Designing a nanobody against an addiction module toxin

This site on an addiction module toxin from the Patescibacteria group poses a mixed chemical problem. Aromatic and aliphatic side chains lie among acidic and basic ones, so a binder must cover nonpolar surface while leaving each charge either a partner or access to water.

Target sequence: MYSIIRTKAFERSYKRLKQSGMKEQVIDSLKNVIDTLASGKTLASNHRDHKLTGYFSEYRECHVRPNLLLVYQIDHGNLILILVDIGSHPYLFG

Starting nanobody: QVQLVETGGGLVQTGGSLRLSCKASGRTDDILFVGWFRQAPGKERDFVAKILVDVGRTTYADSVKGRFTISRDNASNMVYLLMNNLKPEDTAVYYCAAKLRMGYGLDRAEVWDYWGQGTQVTVSS

The predicted pose of the binder on its target:
Amino acid sequence: MYSIIRTKAFERSYKRLKQSGMKEQVIDSLKNVIDTLASGKTLASNHRDHKLTGYFSEYRECHVRPNLLLVYQIDHGNLILILVDIGSHPYLFG
Amino acid sequence: QVQLVETGGGLVQTGGSLRLSCKASGRTDDILFVGWFRQAPGKERDFVAKILVDVGRTTYADSVKGRFTISRDNASNMVYLLMNNLKPEDTAVYYCAAKLRMGYGLDRAEVWDYWGQGTQVTVSS
């Protein structure tokens, strides 16, 4: 549905996570998050307020896991999903 | 570390055009964003434009939209700012900046990691 674009930062960070032993359950969760976003749907939180962020101008973050964040940009007008980076909060912002 | 060098500044008449260049060296593969800021005398550094380097997505300050274009050539580690229809209020020292990680408030100078020395742009009336 949406075209998915990955930055070099995202690809390096993802490779690092996989090499550190990222479990299949986490990979599946990430795929589900990406598929939901690429379908133009909003993510739901079922049990707790997590930081769902709309960065005011362009970028958002969401929690794939409590300590694993996906930073992305979505352009609904052009149907583009950009995966900017992935990692723990200290890794991404720290 | 990252080093940034701006070139292309100068004196130009109102309505004229100028292209600034920013050459990055060092840990260039780690750069997520490159931005341009400008500082007029007695003022703070104001956001002009930024580019998400790998993808080419751009953001502009309202005051320069439609007149300025930021672009990149990743093979040469160059980022450009093409400035068209220049006005006297565009007179400033222009700075190139790099951001290695995502951050909040990228329109604010203090969140950027590396800076060039600046290049003067003077627009005569």

All structures and binding effects here are computed estimates, still to be confirmed by experiment. Residues are numbered sequentially along each chain, without an antibody scheme. Each mutant is made from the working design, the best so far.

1. As a result of R101->L in the binder's CDR3, predicted affinity is lost. R101 hydrogen-bonds to the backbone of target Y91. A leucine side chain cannot donate that bond, and it only grazes target Y91 and L92.

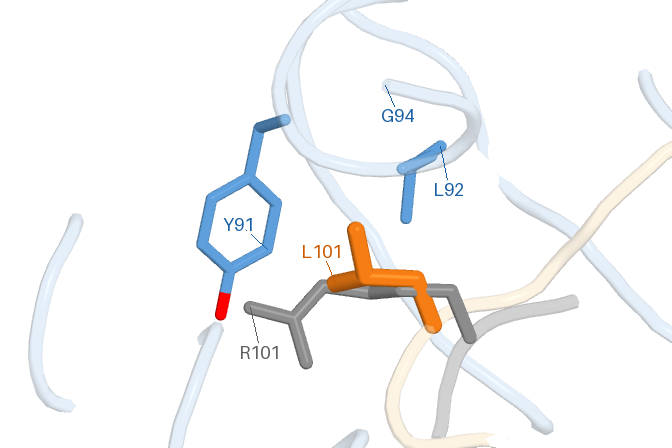
R101->L, with the old side chain gray, the new one orange, and target Y91, L92 and G94 blue. The close-ups each come from a single predicted structure, whose polar contacts are dashed; some don't hold up in repeat predictions, and the text doesn't count them.

2. The swap D54->E in CDR2 is a large predicted regression from the working design. D54 lies against target T7 and K8 and hydrogen-bonds to the K8 backbone. The mutant cannot be placed reliably on the target. Since the charge is unchanged, aspartate's shorter reach probably matters.

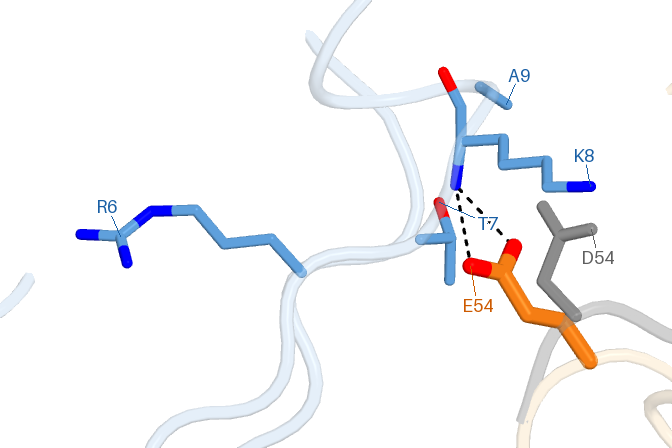
D54->E beside target R6, T7, K8 and A9.

3. The binder with D29->Y in CDR1 should bind about as avidly as the working design. D29 makes a salt bridge with target K8 and a backbone hydrogen bond to target R12, whereas tyrosine merely brushes R12. The bridge appears dispensable, but with nothing gained, D29 stays.

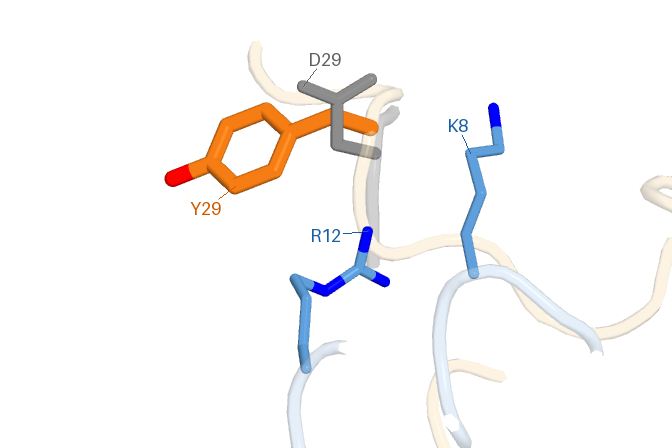
D29->Y beside target K8 and R12.

4. For L52->G in the binder's CDR2, the computed verdict is much worsened binding. The leucine rests against target T7, and with glycine no dependable bound arrangement emerges. Removing the side chain may leave a cavity or loosen the loop.

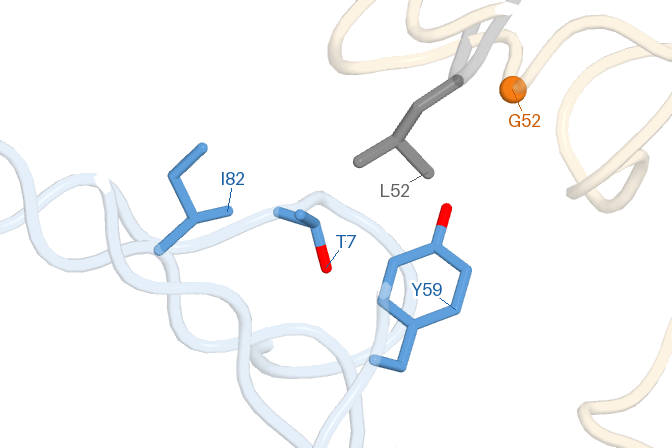
L52->G near target T7, Y59 and I82.

5. L52->V, placed in the working design, shifts predicted binding very unfavorably. Again the complex is too uncertain to read. Valine is nonpolar too, but shorter and branched nearer the backbone, which suggests that hydrophobicity alone is insufficient beside target T7.

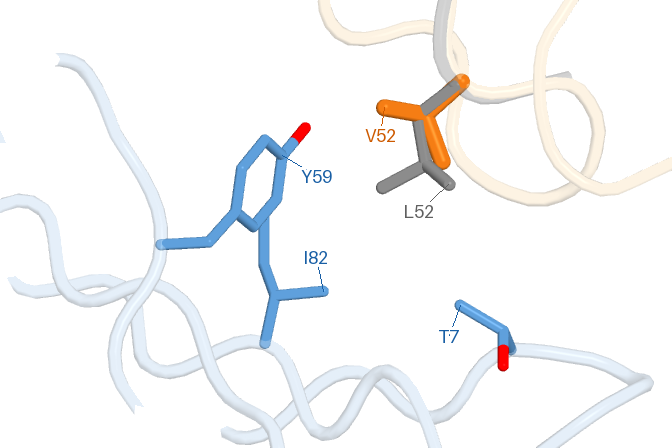
L52->V laid onto the earlier design's pose, with target T7, Y59 and I82.

6. With K50->Y in CDR2, affinity is estimated to be higher than the working design's. Lysine's salt bridge with target E58 gives way to a hydrogen bond to the target F56 backbone and packing against target Y59. Binder D107 gains contact with target F56, and binder T59 loses its hydrogen bond to E58. A ring with a hydroxyl seems to suit this aromatic patch better than a charge. Y50 is carried forward.

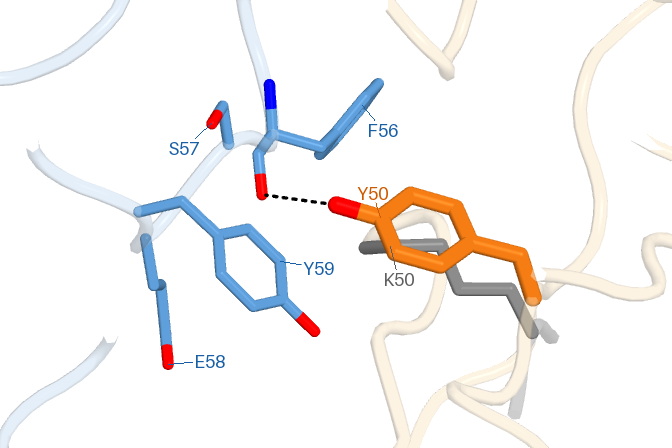
K50->Y beside target F56, S57, E58 and Y59.

7. As a result of G105->S in CDR3, predicted affinity is gained. Glycine hardly reaches target T53, and serine hardly reaches target F56. Elsewhere, binder F47 now meets target Y55, and binder Y50 hydrogen-bonds to that residue's backbone. Binder D29 trades its bridge with target K8 for packing, while binder V55 and M102 release target I5 and L52, respectively. Serine may act indirectly by restricting the loop. S105 is kept.

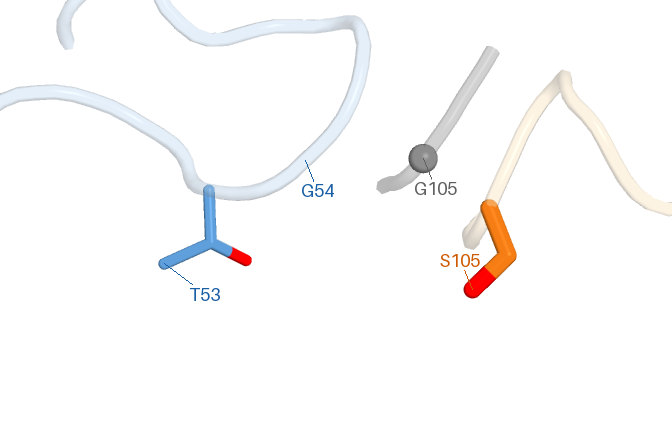
G105->S near target T53 and G54.

8. The swap L52->M in the binder is a large modelled regression. Leucine now sits against target Y59 and V84, and so does methionine, so these contacts do not explain the drop. However, binder Y50 loses its bond to target Y55, and binder D54 loses a salt bridge it has acquired with target K8. The different shape may disturb its neighbours.

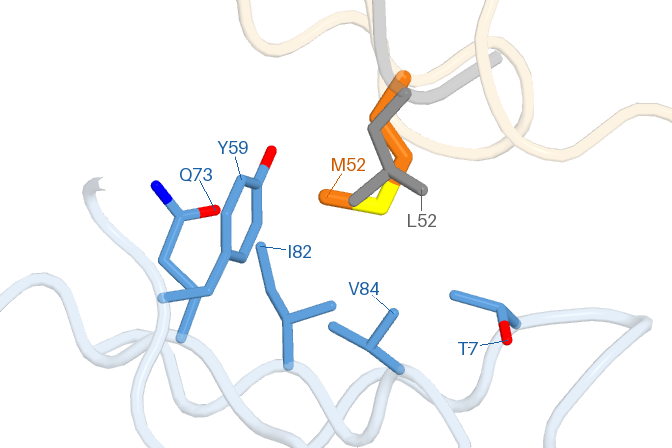
L52->M among target T7, Y59, Q73, I82 and V84.

9. With M102->V in CDR3, the binder is expected to bind less avidly than the working design. Methionine spans target F56, V71 and F93. Valine retains the last two but misses F56, probably because it is too short.

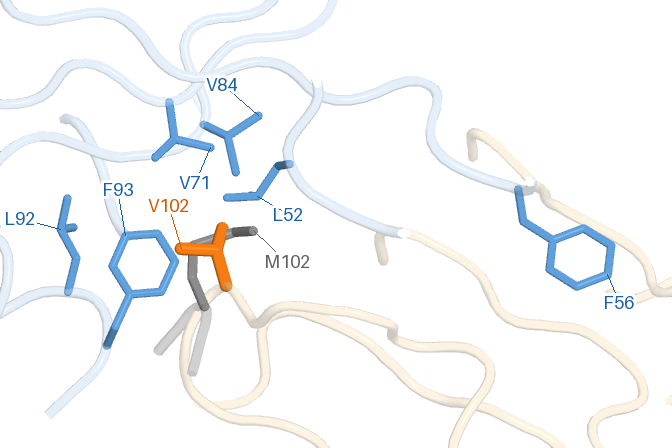
M102->V among target L52, F56, V71 and F93.

10. For R57->Q in CDR2, the predicted verdict is worsened binding. Arginine lies along target Q73, D75 and I82 and forms a salt bridge with D75. Neutral glutamine instead hydrogen-bonds to target Y59, apparently a poor exchange for both charge pairing and packing.

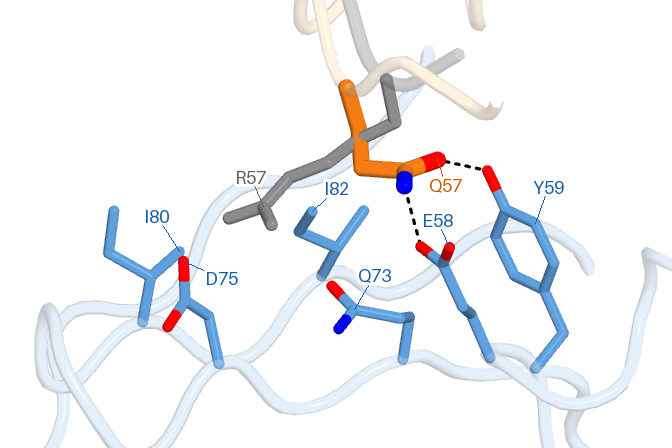
R57->Q among target Y59, Q73, D75 and I82.

11. R101->W, placed in the working design, shifts modelled binding sharply for the worse. Arginine here leans on target Y91, while tryptophan only skims Y91 and L92. The backbone bond from binder G103 to target L92 disappears, as does binder D54's bridge with target K8. The rigid ring may keep CDR3 from seating.

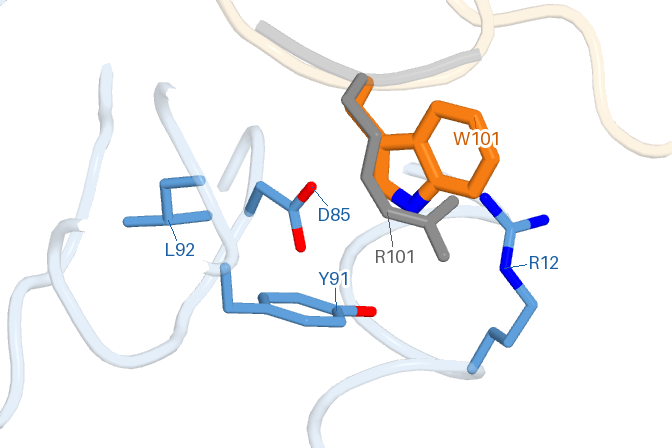
R101->W near target R12, D85, Y91 and L92.

12. With T59->K in CDR2, affinity is estimated to be lower than the working design's. Threonine contacts target Y55, whereas lysine reaches target F56 and forms a salt bridge with target E58. Binder F47's packing and Y50's hydrogen bond with target Y55 also go, losses that seem to outweigh the new charge pair.

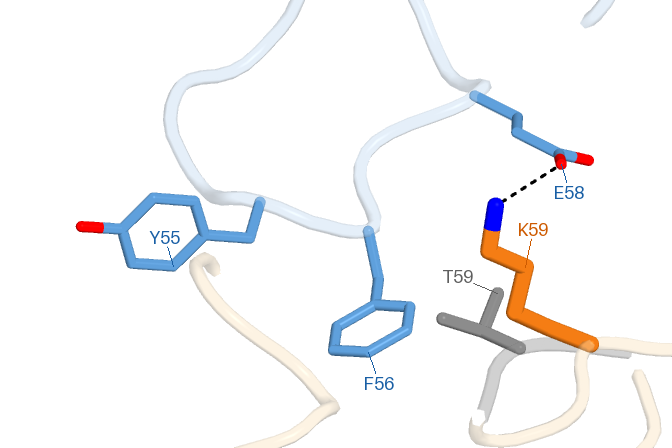
T59->K beside target Y55, F56 and E58.

13. As a result of Y104->K in CDR3, computed affinity is gained. Tyrosine hydrogen-bonds to target H89 and lies against H89 and F93, yet lysine makes only glancing contact with target F56 and F93. The contacts do not explain this gain. K104 joins the working design.

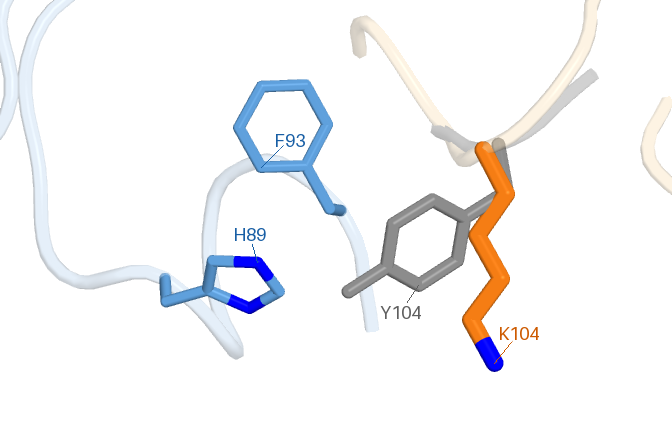
Y104->K beside target H89 and F93.

14. The swap R57->A is a predicted regression from the working design. Alanine gives up the bridge with target D75 and the packing against target I82, and scarcely reaches target Y59 and Q73. New contacts, from binder L52 to target T7 and binder R101 to the target Y91 backbone, apparently fail to compensate.

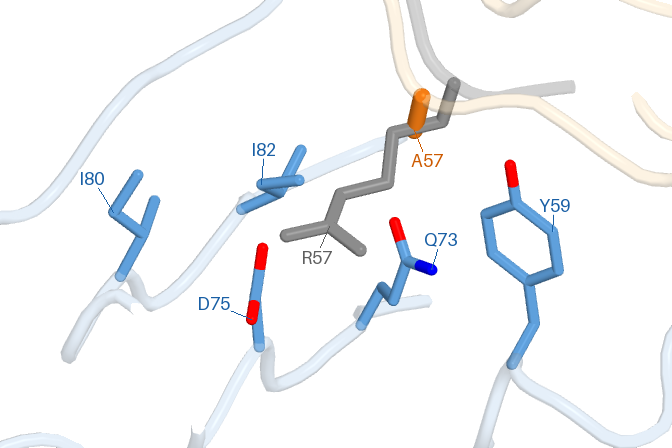
R57->A among target Y59, Q73, D75 and I82.

15. The binder with M102->P is expected to bind less avidly. Proline keeps target V71 but exchanges target F56 and F93 for D85 and L92. Although binder D30 gains a salt bridge with target R12, losing both aromatic partners, perhaps with added backbone strain, seems to cost more.

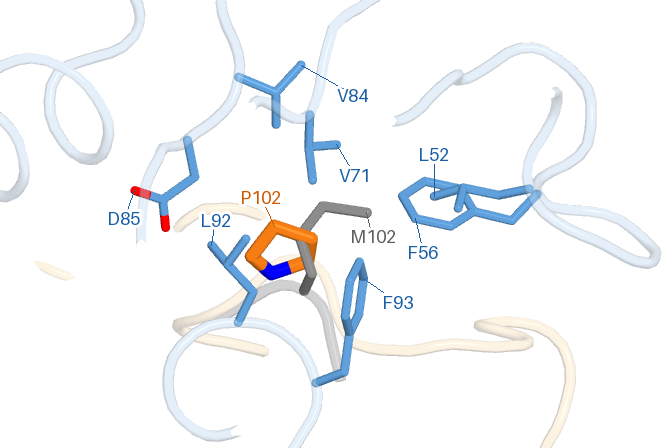
M102->P among target F56, V71, D85, L92 and F93.

16. For R57->Q, now tried with K104 present, the computed verdict is again worsened binding. Glutamine both hydrogen-bonds to target Y59 and rests against it, but abandons target Q73, D75 and I82. This supports a preference for a long, positive side chain.

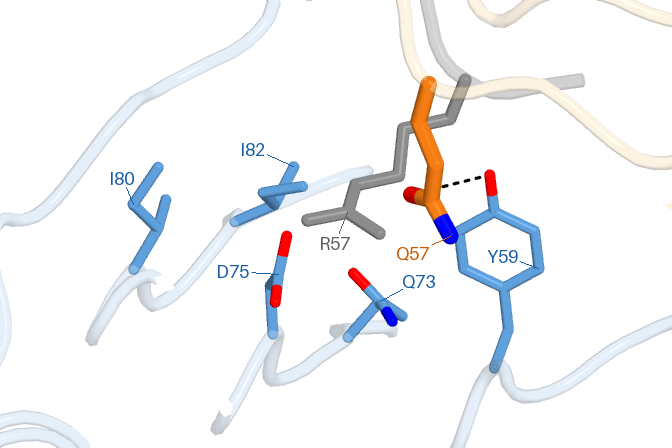
R57->Q with target Y59, Q73, D75, I80 and I82.

17. D30->E in CDR1 leaves predicted binding about where it is. Either acid makes only marginal contact with target R12, so the extra methylene probably has little to disturb. D30 stays.

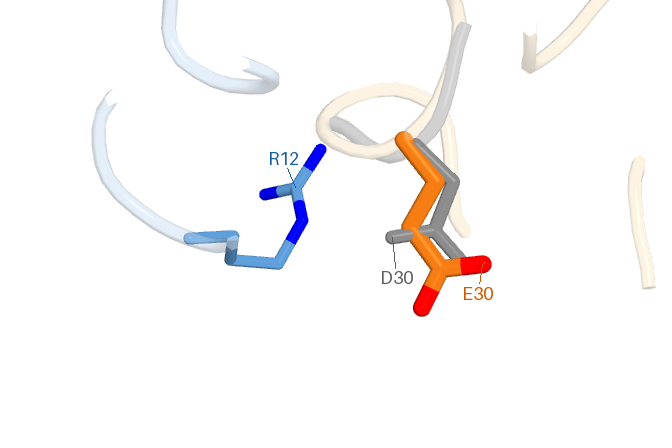
D30->E beside target R12.

18. The M102->H mutant's affinity is estimated to be far lower than the working design's. Methionine nestles among target F56, V71 and F93, whereas histidine yields no trustworthy complex. A rigid, polar ring plausibly fits this nonpolar cluster poorly.

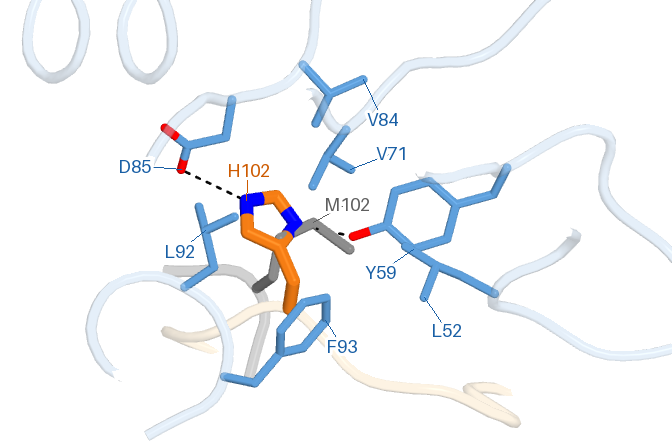
M102->H among target L52, V71, V84, L92 and F93.

The best design overall carries K50->Y, G105->S and Y104->K. It is predicted to bind far better than the start, and its interface is modelled with confidence.

Final sequence: QVQLVETGGGLVQTGGSLRLSCKASGRTDDILFVGWFRQAPGKERDFVAYILVDVGRTTYADSVKGRFTISRDNASNMVYLLMNNLKPEDTAVYYCAAKLRMGKSLDRAEVWDYWGQGTQVTVSS

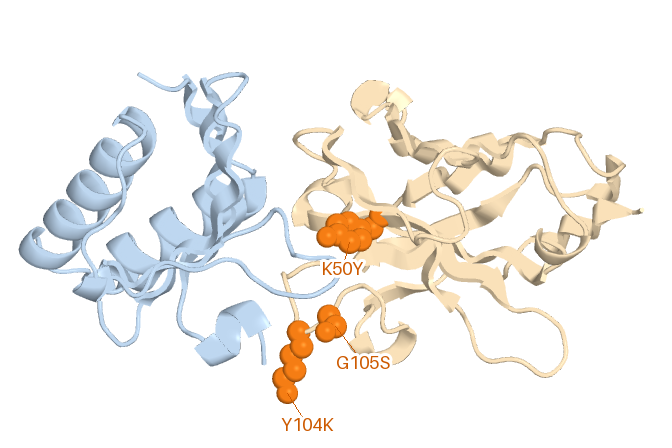
The final complex, with the target pale blue, the binder pale orange and the side chains that differ from the start as orange spheres.

The predictions favor an interface carried mainly by CDR2 and CDR3. In CDR2 they favor tyrosine at 50 against target Y55 and F56, leucine's particular shape at 52 against target Y59 and V84, a short acid at 54 for target K8, and arginine at 57 for target D75. Threonine at 59 helps cover target Y55.

In CDR3 they favor arginine at 101 beside target Y91, and flexible, nonpolar methionine at 102 among target F56, V71 and F93. Lysine at 104 and serine at 105 are preferred despite little direct contact, while CDR1 positions 29 and 30 tolerate the swaps tried.

The predictions argue against reshaping binder positions 52 and 102, lengthening 54, neutralizing 57, placing a hydrophobic side chain at 101, or pursuing a salt bridge with target E58 at the expense of the aromatic patch beside it.